# Reshaping a nanobody against a sugar transporter subunit

The starting design is a nanobody modelled against subunit IIB of a PTS sugar transporter from Erysipelothrix sp. It sits on a helix and the neighbouring loops, making contact mostly through CDR3.

Target sequence: MIKILCACASGAGSSLLMEMATKKALKSLGVSDSDMKVDHCPLGEAKGQYKQYDALLVGKNFADGSDFVKIAESGFPVLGIRNMMSKDEIAAAIDASGILK

Starting nanobody: QVQLVESGGGSVQAGGSLRLSCAASGSTSGIDAVAWFRQAPGKGREGVAVIFEDKDYADAVKGRFTISQDNAKNTLYLQMNSLKPEDTAMYYCAAIRLISYGPYDPPVTATEYWGQGTQVTVSS

Predicted starting complex, target first:
Amino acid sequence: MIKILCACASGAGSSLLMEMATKKALKSLGVSDSDMKVDHCPLGEAKGQYKQYDALLVGKNFADGSDFVKIAESGFPVLGIRNMMSKDEIAAAIDASGILK
Amino acid sequence: QVQLVESGGGSVQAGGSLRLSCAASGSTSGIDAVAWFRQAPGKGREGVAVIFEDKDYADAVKGRFTISQDNAKNTLYLQMNSLKPEDTAMYYCAAIRLISYGPYDPPVTATEYWGQGTQVTVSS
């Protein structure tokens, strides 16, 4: 099972659409619906939750924040996404990260 | 600057159908996504269907609900077939504009416009 946490500054609607885009990205990479878990949280809550997941997705403008830099320096995959609703960009980032292998 | 008004909710028996409408007014240019959400009593709001380039649906409604849009009327629709008691909720229309500070900058946030909601009640 692949577990992804989406950290968002946006409201609840935008966060849910980001989850939908992330699920579509995982499907395009061959992950079945039963083999994925995609959740979202506010940016400030990610540092308390990220260890429950295999990767953190965050808007690229926020990826340089001190919390996310520290998480990335620990070796945990933190993926900065420019268009958080783009299935193709998210899929490319997940594929490049190597978390599926 | 975008106002959304839902209509078409009501009470229906299980197995029935309803069609929700969402009329948009104001400046609708620059909207990146339009969607339906729902919230049952005591539960969080959840996404139901979205148009963002393509259409997508929550698993619970896939095959039963169809999202569509009539651009000439600035109206978003949700056709709900084979309704179940668990579909009982307040249904909200939403329009989402992604915000960047320059034409080549990535989005930094979004502006969300919401309707007041329309109640759907499905009885057995």
């Amino acid at each position: 099972m692949i577990k992804i946490l989406c950290a968002c500054a946006s409201g609840a609607g935008s966060s849910l659409l980001m989850e939908m885009a992330t699920k579509k990205a995982l499907k395009s990479l061959g992950v079945s619906d039963s083999d994925m878990k995609v959740d979202h949280c506010p940016l400030g809550e990610a540092k308390g939750q990220y260890k429950q997941y295999d990767a953190l997705l965050v808007g690229k403008n926020f990826a340089d924040g001190s919390d996310f830099v520290k998480i990335a320096e620990s070796g945990f995959p933190v993926l900065g996404i420019r268009n958080m609703m783009s299935k193709d960009e998210i899929a490319a980032a997940i594929d490049a990260s190597g978390i599926l292998k | 600057q975008v106002q959304l008004v839902e209509s078409g909710g009501g009470s229906v028996q299980a197995g029935g159908s309803l069609r929700l409408s969402c009329a948009a007014s104001g400046s609708t240019s620059g909207i990146d996504a339009v969607a339906w959400f729902r919230q049952a009593p005591g539960k969080g709001r959840e996404g139901v269907a979205v148009i963002f380039e393509d259409k997508d649906y929550a698993d619970a409604v896939k095959g039963r609900f169809t999202i569509s849009q009539d651009n000439a009327k600035n109206t978003l629709y949700l056709q709900m077939n084979s309704l179940k008691p668990e579909d009982t909720a307040m249904y909200y229309c939403a329009a989402i504009r992604l915000i960047s500070y320059g034409p080549y900058d990535p989005p930094v946030t979004a502006t969300e416009y919401w309707g007041q909601g329309t109640q759907v009640t499905v009885s057995s």

Numbering runs sequentially along each chain, without an antibody scheme. The binder's Glu112 hydrogen-bonds to the target's Ser14 and the backbone of Gly13 and Ser14. Binder residues Ala33, Phe37 and Ile96 together cover the target's Gly13, Leu16 and Leu17, while Phe52 and Leu98 lean on its Met85.

All structures and outcomes here come from computation, not from measured affinities. Each variant mutates the binder of the running best, initially the starting design, and is compared with it.

## 1. What does Asp56Glu/Ala58Val do?

In CDR2, Asp56 grazes the target's Met20 and Ala58 has no steady contact. Predicted binding is unchanged. The longer Glu56 reaches target Met20 and Lys24 to no evident benefit, and Val58 finds no partner.

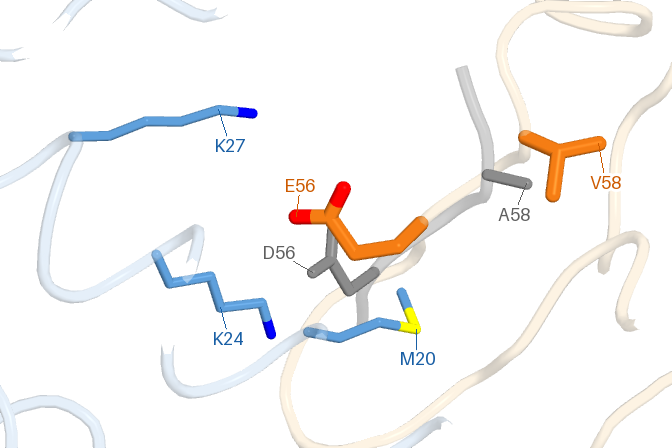
Asp56Glu/Ala58Val near target Met20, Lys24 and Lys27, with old side chains gray, new ones orange and target residues blue. These views use one predicted model apiece and draw its polar contacts as dashes; only those that persist from model to model count as bonds in the text.

## 2. How does Pro106Val fare?

Pro106, in CDR3, rests against the target's Arg82. Valine leaves predicted binding about the same. It only brushes Arg82, suggesting that this packing contributes little.

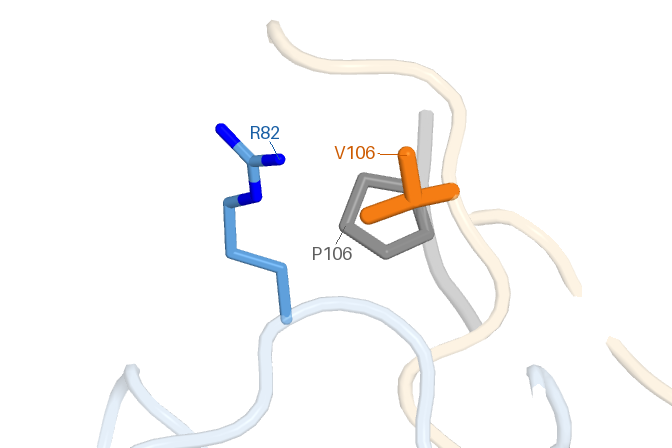
Pro106Val beside target Arg82.

## 3. What comes of Ile96Leu/Leu98Asn/Asp105Asn/Glu112Gln?

Within CDR3, Ile96 covers target Gly13 and Leu17, Leu98 meets Met85, Asp105 grazes Arg82, and Glu112 bonds to Gly13 and Ser14. The set is predicted to impair binding, and no reliable pose emerges. Losing a carboxylate suited to backbone NH groups could matter, as could making position 98 polar.

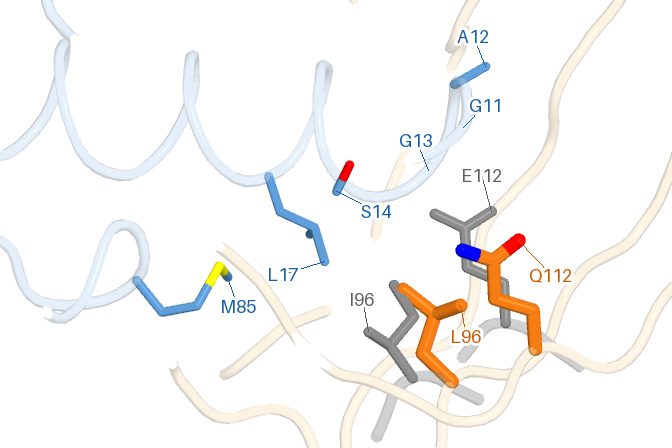
Glu112Gln and Ile96Leu with target Gly11 to Ser14, Leu17 and Met85.

## 4. What about Lys55Thr/Ile99Thr/Pro106Gly/Thr109Asp?

Lys55 and Ile99 have no lasting contacts, Pro106 lies against target Arg82, and Thr109 skims Ser10. Predicted binding holds steady. The new residues touch the target lightly at most, so little seems gained or lost.

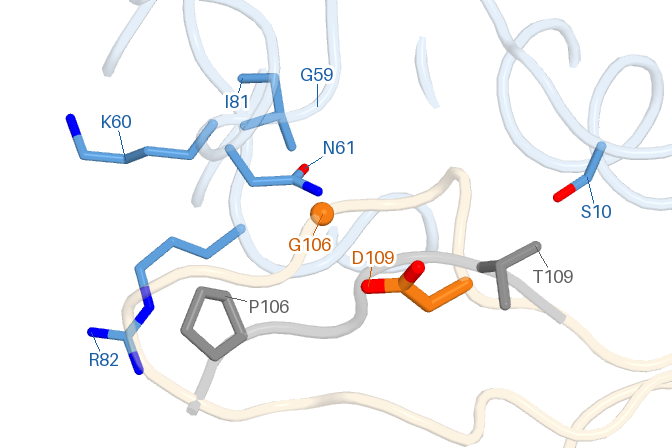
Thr109Asp and Pro106Gly near target Ser10, Asn61 and Arg82.

## 5. What happens with Asp105Gln?

Asp105 lies just within reach of the target's Arg82. Predicted binding is essentially unchanged. Gln105 makes no steady contact, so the acid was probably not forming an important charge pair.

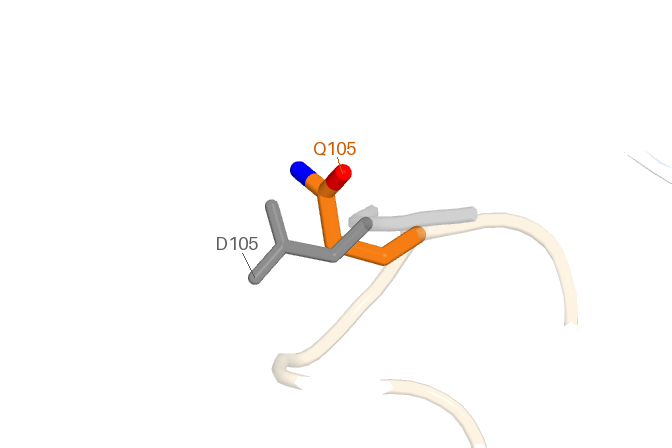
Asp105Gln, with no target residue close enough to draw.

## 6. How does Pro107Lys/Val108Thr fare?

Pro107 lightly touches target Asn61, Arg82 and Asn83, while Val108 brushes Asn61 and Phe62. Predicted binding is improved, and this variant becomes the running best.

Lys107 forms backbone-to-backbone hydrogen bonds with target Arg82 and Met84. Thr108 packs against Gly59 and Phe62 and hydrogen-bonds to Asn61. The binder's Tyr104 also gains a backbone bond to Arg82. Proline lacks a backbone NH, so replacing it plausibly helps the loops pair, though the threonine may contribute too.

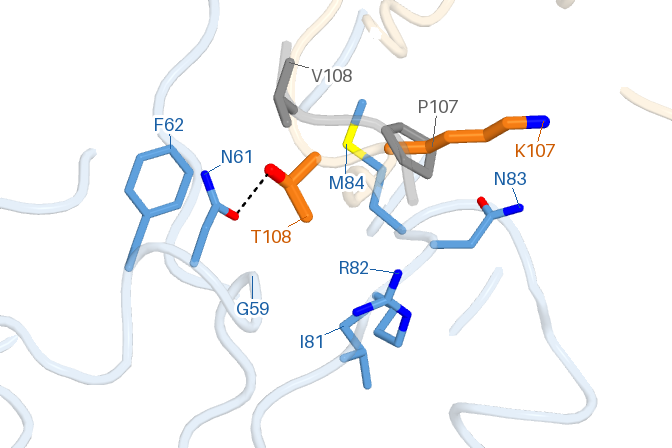
Val108Thr and Pro107Lys among target Gly59, Asn61, Phe62 and Arg82 to Met84.

## 7. What does Phe52Asn/Ile96Arg/Leu98Ile do?

Phe52 contacts the target's Met85, Ile96 its Leu17, and Leu98 its Met84 and Met85. Predicted binding is sharply reduced, and the model cannot place the binder with confidence. Polar and charged groups probably suit this hydrophobic patch poorly.

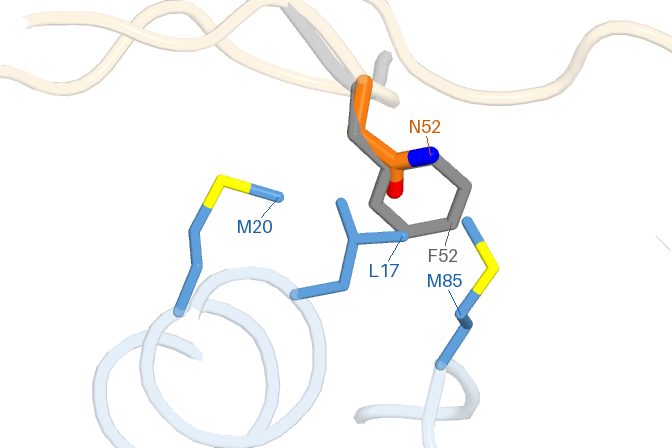
Phe52Asn, overlaid on the earlier pose, near target Leu17, Met20 and Met85.

## 8. What comes of Asp56Glu/Asp105Leu/Lys107Pro?

Asp56 and Asp105 graze target Met20 and Arg82 respectively, while Lys107 pairs with the backbone of Arg82 and Met84. This combination is predicted to impair binding. Pro107 rests on target Asn61 without those backbone bonds, and Tyr104 loses its bond as well. Earlier mutations at 56 and 105 were tolerated, making proline the likeliest cause.

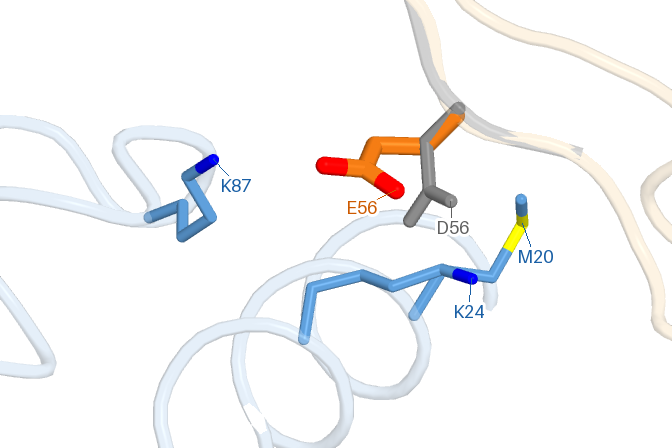
Asp56Glu near target Met20, Lys24 and Lys87.

## 9. What about Tyr104Gln/Pro106Asn/Thr108His?

Tyr104 has a backbone bond to target Arg82, Pro106 contacts Asn61 and Arg82, and Thr108 bonds to Asn61. Predicted binding stays level. Gln104 keeps the backbone bond, Asn106 hydrogen-bonds to Asn61 and Arg82, and His108 trades its bond for broader packing. This stretch seems to accept varied side chains.

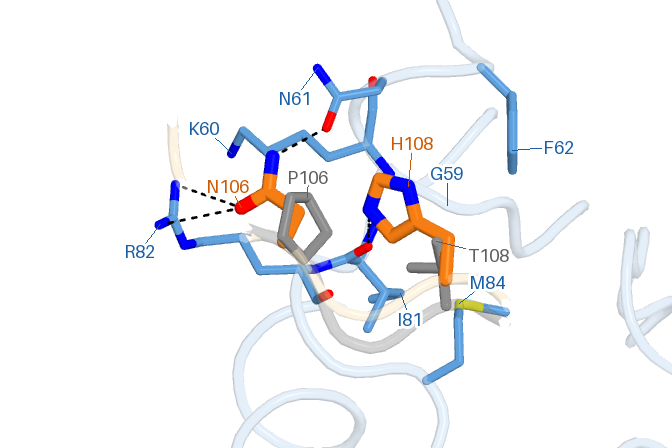
Thr108His and Pro106Asn near target Asn61, Phe62, Arg82 and Met84.

## 10. What happens with Asp54Ala/Thr109Ala?

Asp54 has no steady partner, while Thr109 now rests on the target's Phe62. Predicted binding is reduced. Ala109 only skims target Ser10 and Met84, and the binder's Leu98 leaves Met84. Those contacts alone do not settle the cause.

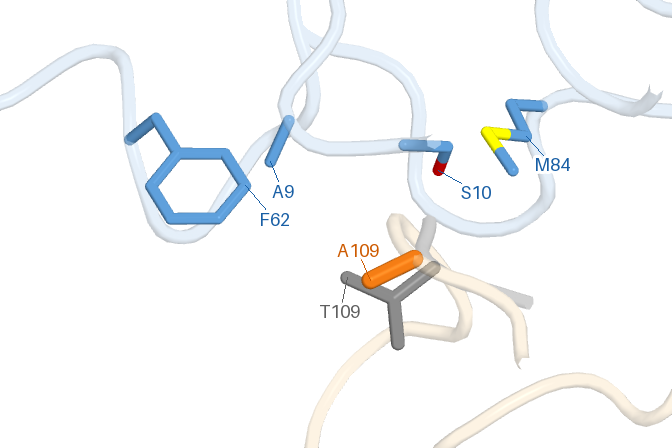
Thr109Ala near target Ser10, Phe62 and Met84.

## 11. How does Phe52Tyr/Asp59Asn/Pro106Val/Thr109Gly fare?

Phe52 sits on target Met85, Asp59 has no lasting contact, Pro106 meets Asn61 and Arg82, and Thr109 meets Phe62. The set is predicted to improve binding and is carried forward.

Tyr52 keeps Met85 and adds a hydrogen bond to target Asn83. Asn59 bonds to target Asp33, which an aspartate would tend to repel. Val106 preserves the packing, while Gly109 gives up Phe62. The new polar contacts are a plausible source of the gain, though none is tested alone.

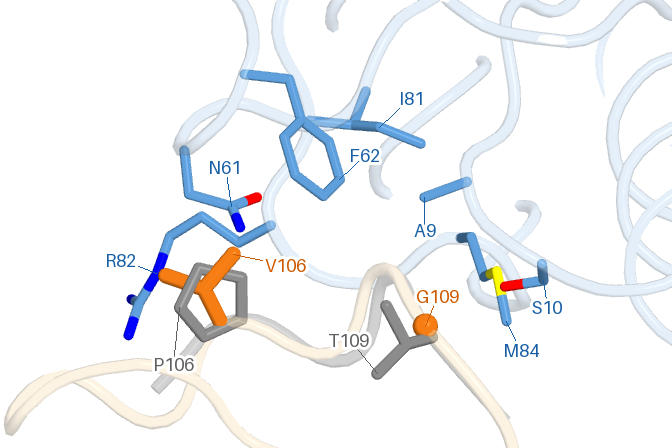
Pro106Val and Thr109Gly near target Ser10, Asn61, Phe62 and Arg82.

## 12. What does Tyr52Ile/Lys107His/Glu112Lys do?

Tyr52 engages target Asn83 and Met85, Lys107 pairs with Arg82 and Met84, and Glu112 bonds to the backbone of Gly11, Gly13 and Ser14. Predicted binding is greatly reduced, with no dependable pose. Charge reversal at 112 is a strong suspect, since lysine cannot accept those bonds, but the other mutations may share responsibility.

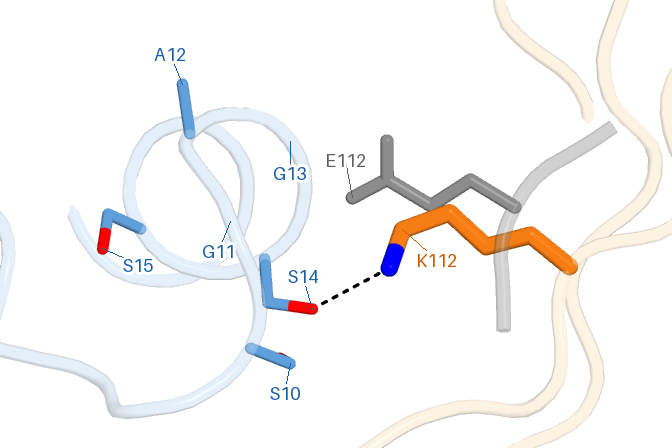
Glu112Lys beside target Ser10 to Ser15.

## 13. What comes of Tyr57Val/Tyr101Asn/Ala110Gly?

Tyr57 brushes target Met20, Tyr101 lies against Asn61 and Phe62, and Ala110 skims Ser10, Ser14 and Met84. Predicted binding is improved, giving a new running best.

Val57 makes a backbone hydrogen bond to target Lys24, Asp56 gains a salt bridge to Lys87, and Ala58 settles onto Met20. Meanwhile CDR3 loses some contacts, including the bonds from Lys107 to target Met84 and Thr108 to Asn61. Smaller side chains may let CDR2 sit closer.

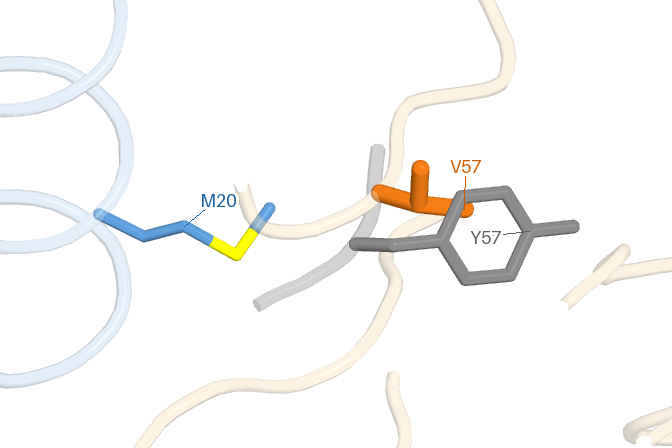
Tyr57Val beside target Met20.

## 14. What about Ala33Tyr/Gly109Ser?

Ala33, in CDR1, grazes target Met85, and Gly109 now has a backbone bond to Ser10. The pair is predicted to impair binding severely. Tyr33 contacts target Leu17 and Met85, but Tyr52 loses its packing against Asn83 and Ser109 lacks the Ser10 bond. Crowding at either site could be responsible.

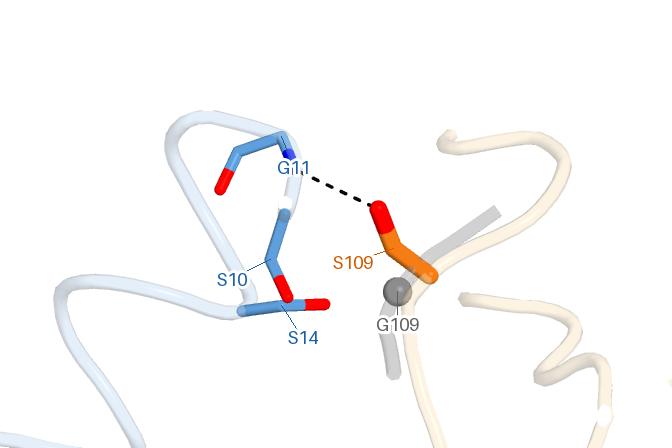
Gly109Ser near target Ser10, Gly11 and Ser14.

## 15. What happens with Gly102Val?

Gly102, in CDR3, makes only glancing contact with the target's Asn61. Valine is predicted to improve binding and joins the running best. Its contact is just as faint, so the interface offers no explanation. It may stiffen the loop.

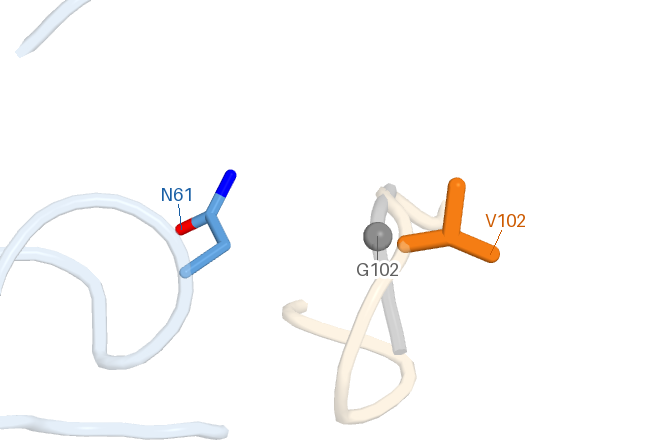
Gly102Val beside target Asn61.

## 16. How does Val57Trp/Ala58Glu/Lys107Gln fare?

Val57 and Lys107 make backbone bonds to target Lys24 and Arg82 respectively, and Ala58 rests on Met20. Predicted binding falls steeply. The pose shifts, these contacts fade or vanish, and Asp56 loses its salt bridges to target Lys24 and Lys87. The bulkier CDR2 residues may no longer fit against the helix.

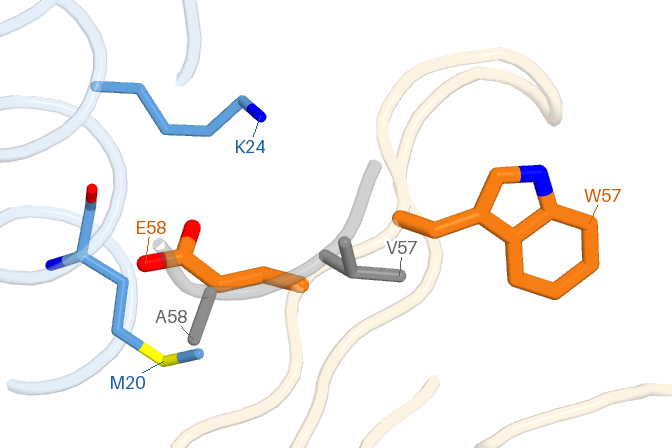
Val57Trp and Ala58Glu near target Met20 and Lys24.

## 17. What does Ala58Leu do?

Ala58 sits against the target's Met20. With leucine, predicted binding is strongly reduced. Leu58 reaches target Met20 and Ala21, but the binder shifts and Asp56 again loses its salt bridges. Valine was tolerated when this position made no steady contact, so space probably became tight once CDR2 settled in.

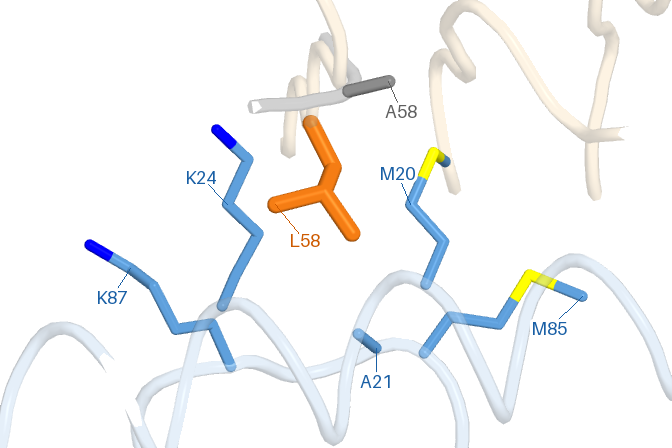
Ala58Leu among target Met20, Ala21, Lys24, Met85 and Lys87.

## What this target wants

The best design overall is variant 15, with a confidently modelled interface and far better predicted binding than the start. It carries Phe52Tyr/Tyr57Val/Asp59Asn/Tyr101Asn/Gly102Val/Pro106Val/Pro107Lys/Val108Thr/Thr109Gly/Ala110Gly.

Final nanobody: QVQLVESGGGSVQAGGSLRLSCAASGSTSGIDAVAWFRQAPGKGREGVAVIYEDKDVANAVKGRFTISQDNAKNTLYLQMNSLKPEDTAMYYCAAIRLISNVPYDVKTGGTEYWGQGTQVTVSS

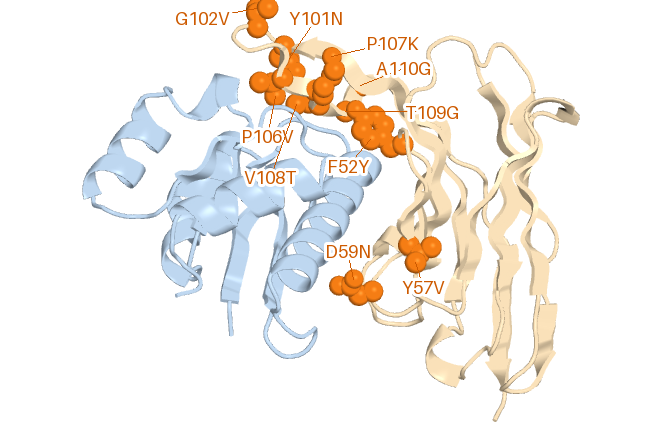
The final complex, with the target pale blue, the binder pale orange and changed side chains as orange spheres.

The predictions favor glutamate at binder position 112, facing the target's Gly13 and Ser14, and hydrophobic cover for its Gly13, Leu17 and Met85 from residues such as Phe37, Ile96 and Leu98. Tyrosine at 52 combines packing with a hydrogen bond. In CDR3, they favor Lys107 pairing its backbone with target Arg82, glycine at 109 beside Ser10, and valine at 102, while positions 105 and 106 are permissive. In CDR2, they favor Asp56 between target Lys24 and Lys87, compact residues at 57 and 58, and Asn59 facing target Asp33.

The predictions argue against proline at 107, losing the acid at 112, polar residues over the hydrophobic patch, and added bulk at 33, 57 or 58 in the final pose. Of these warnings, only bulk at 58 rests on a single mutation.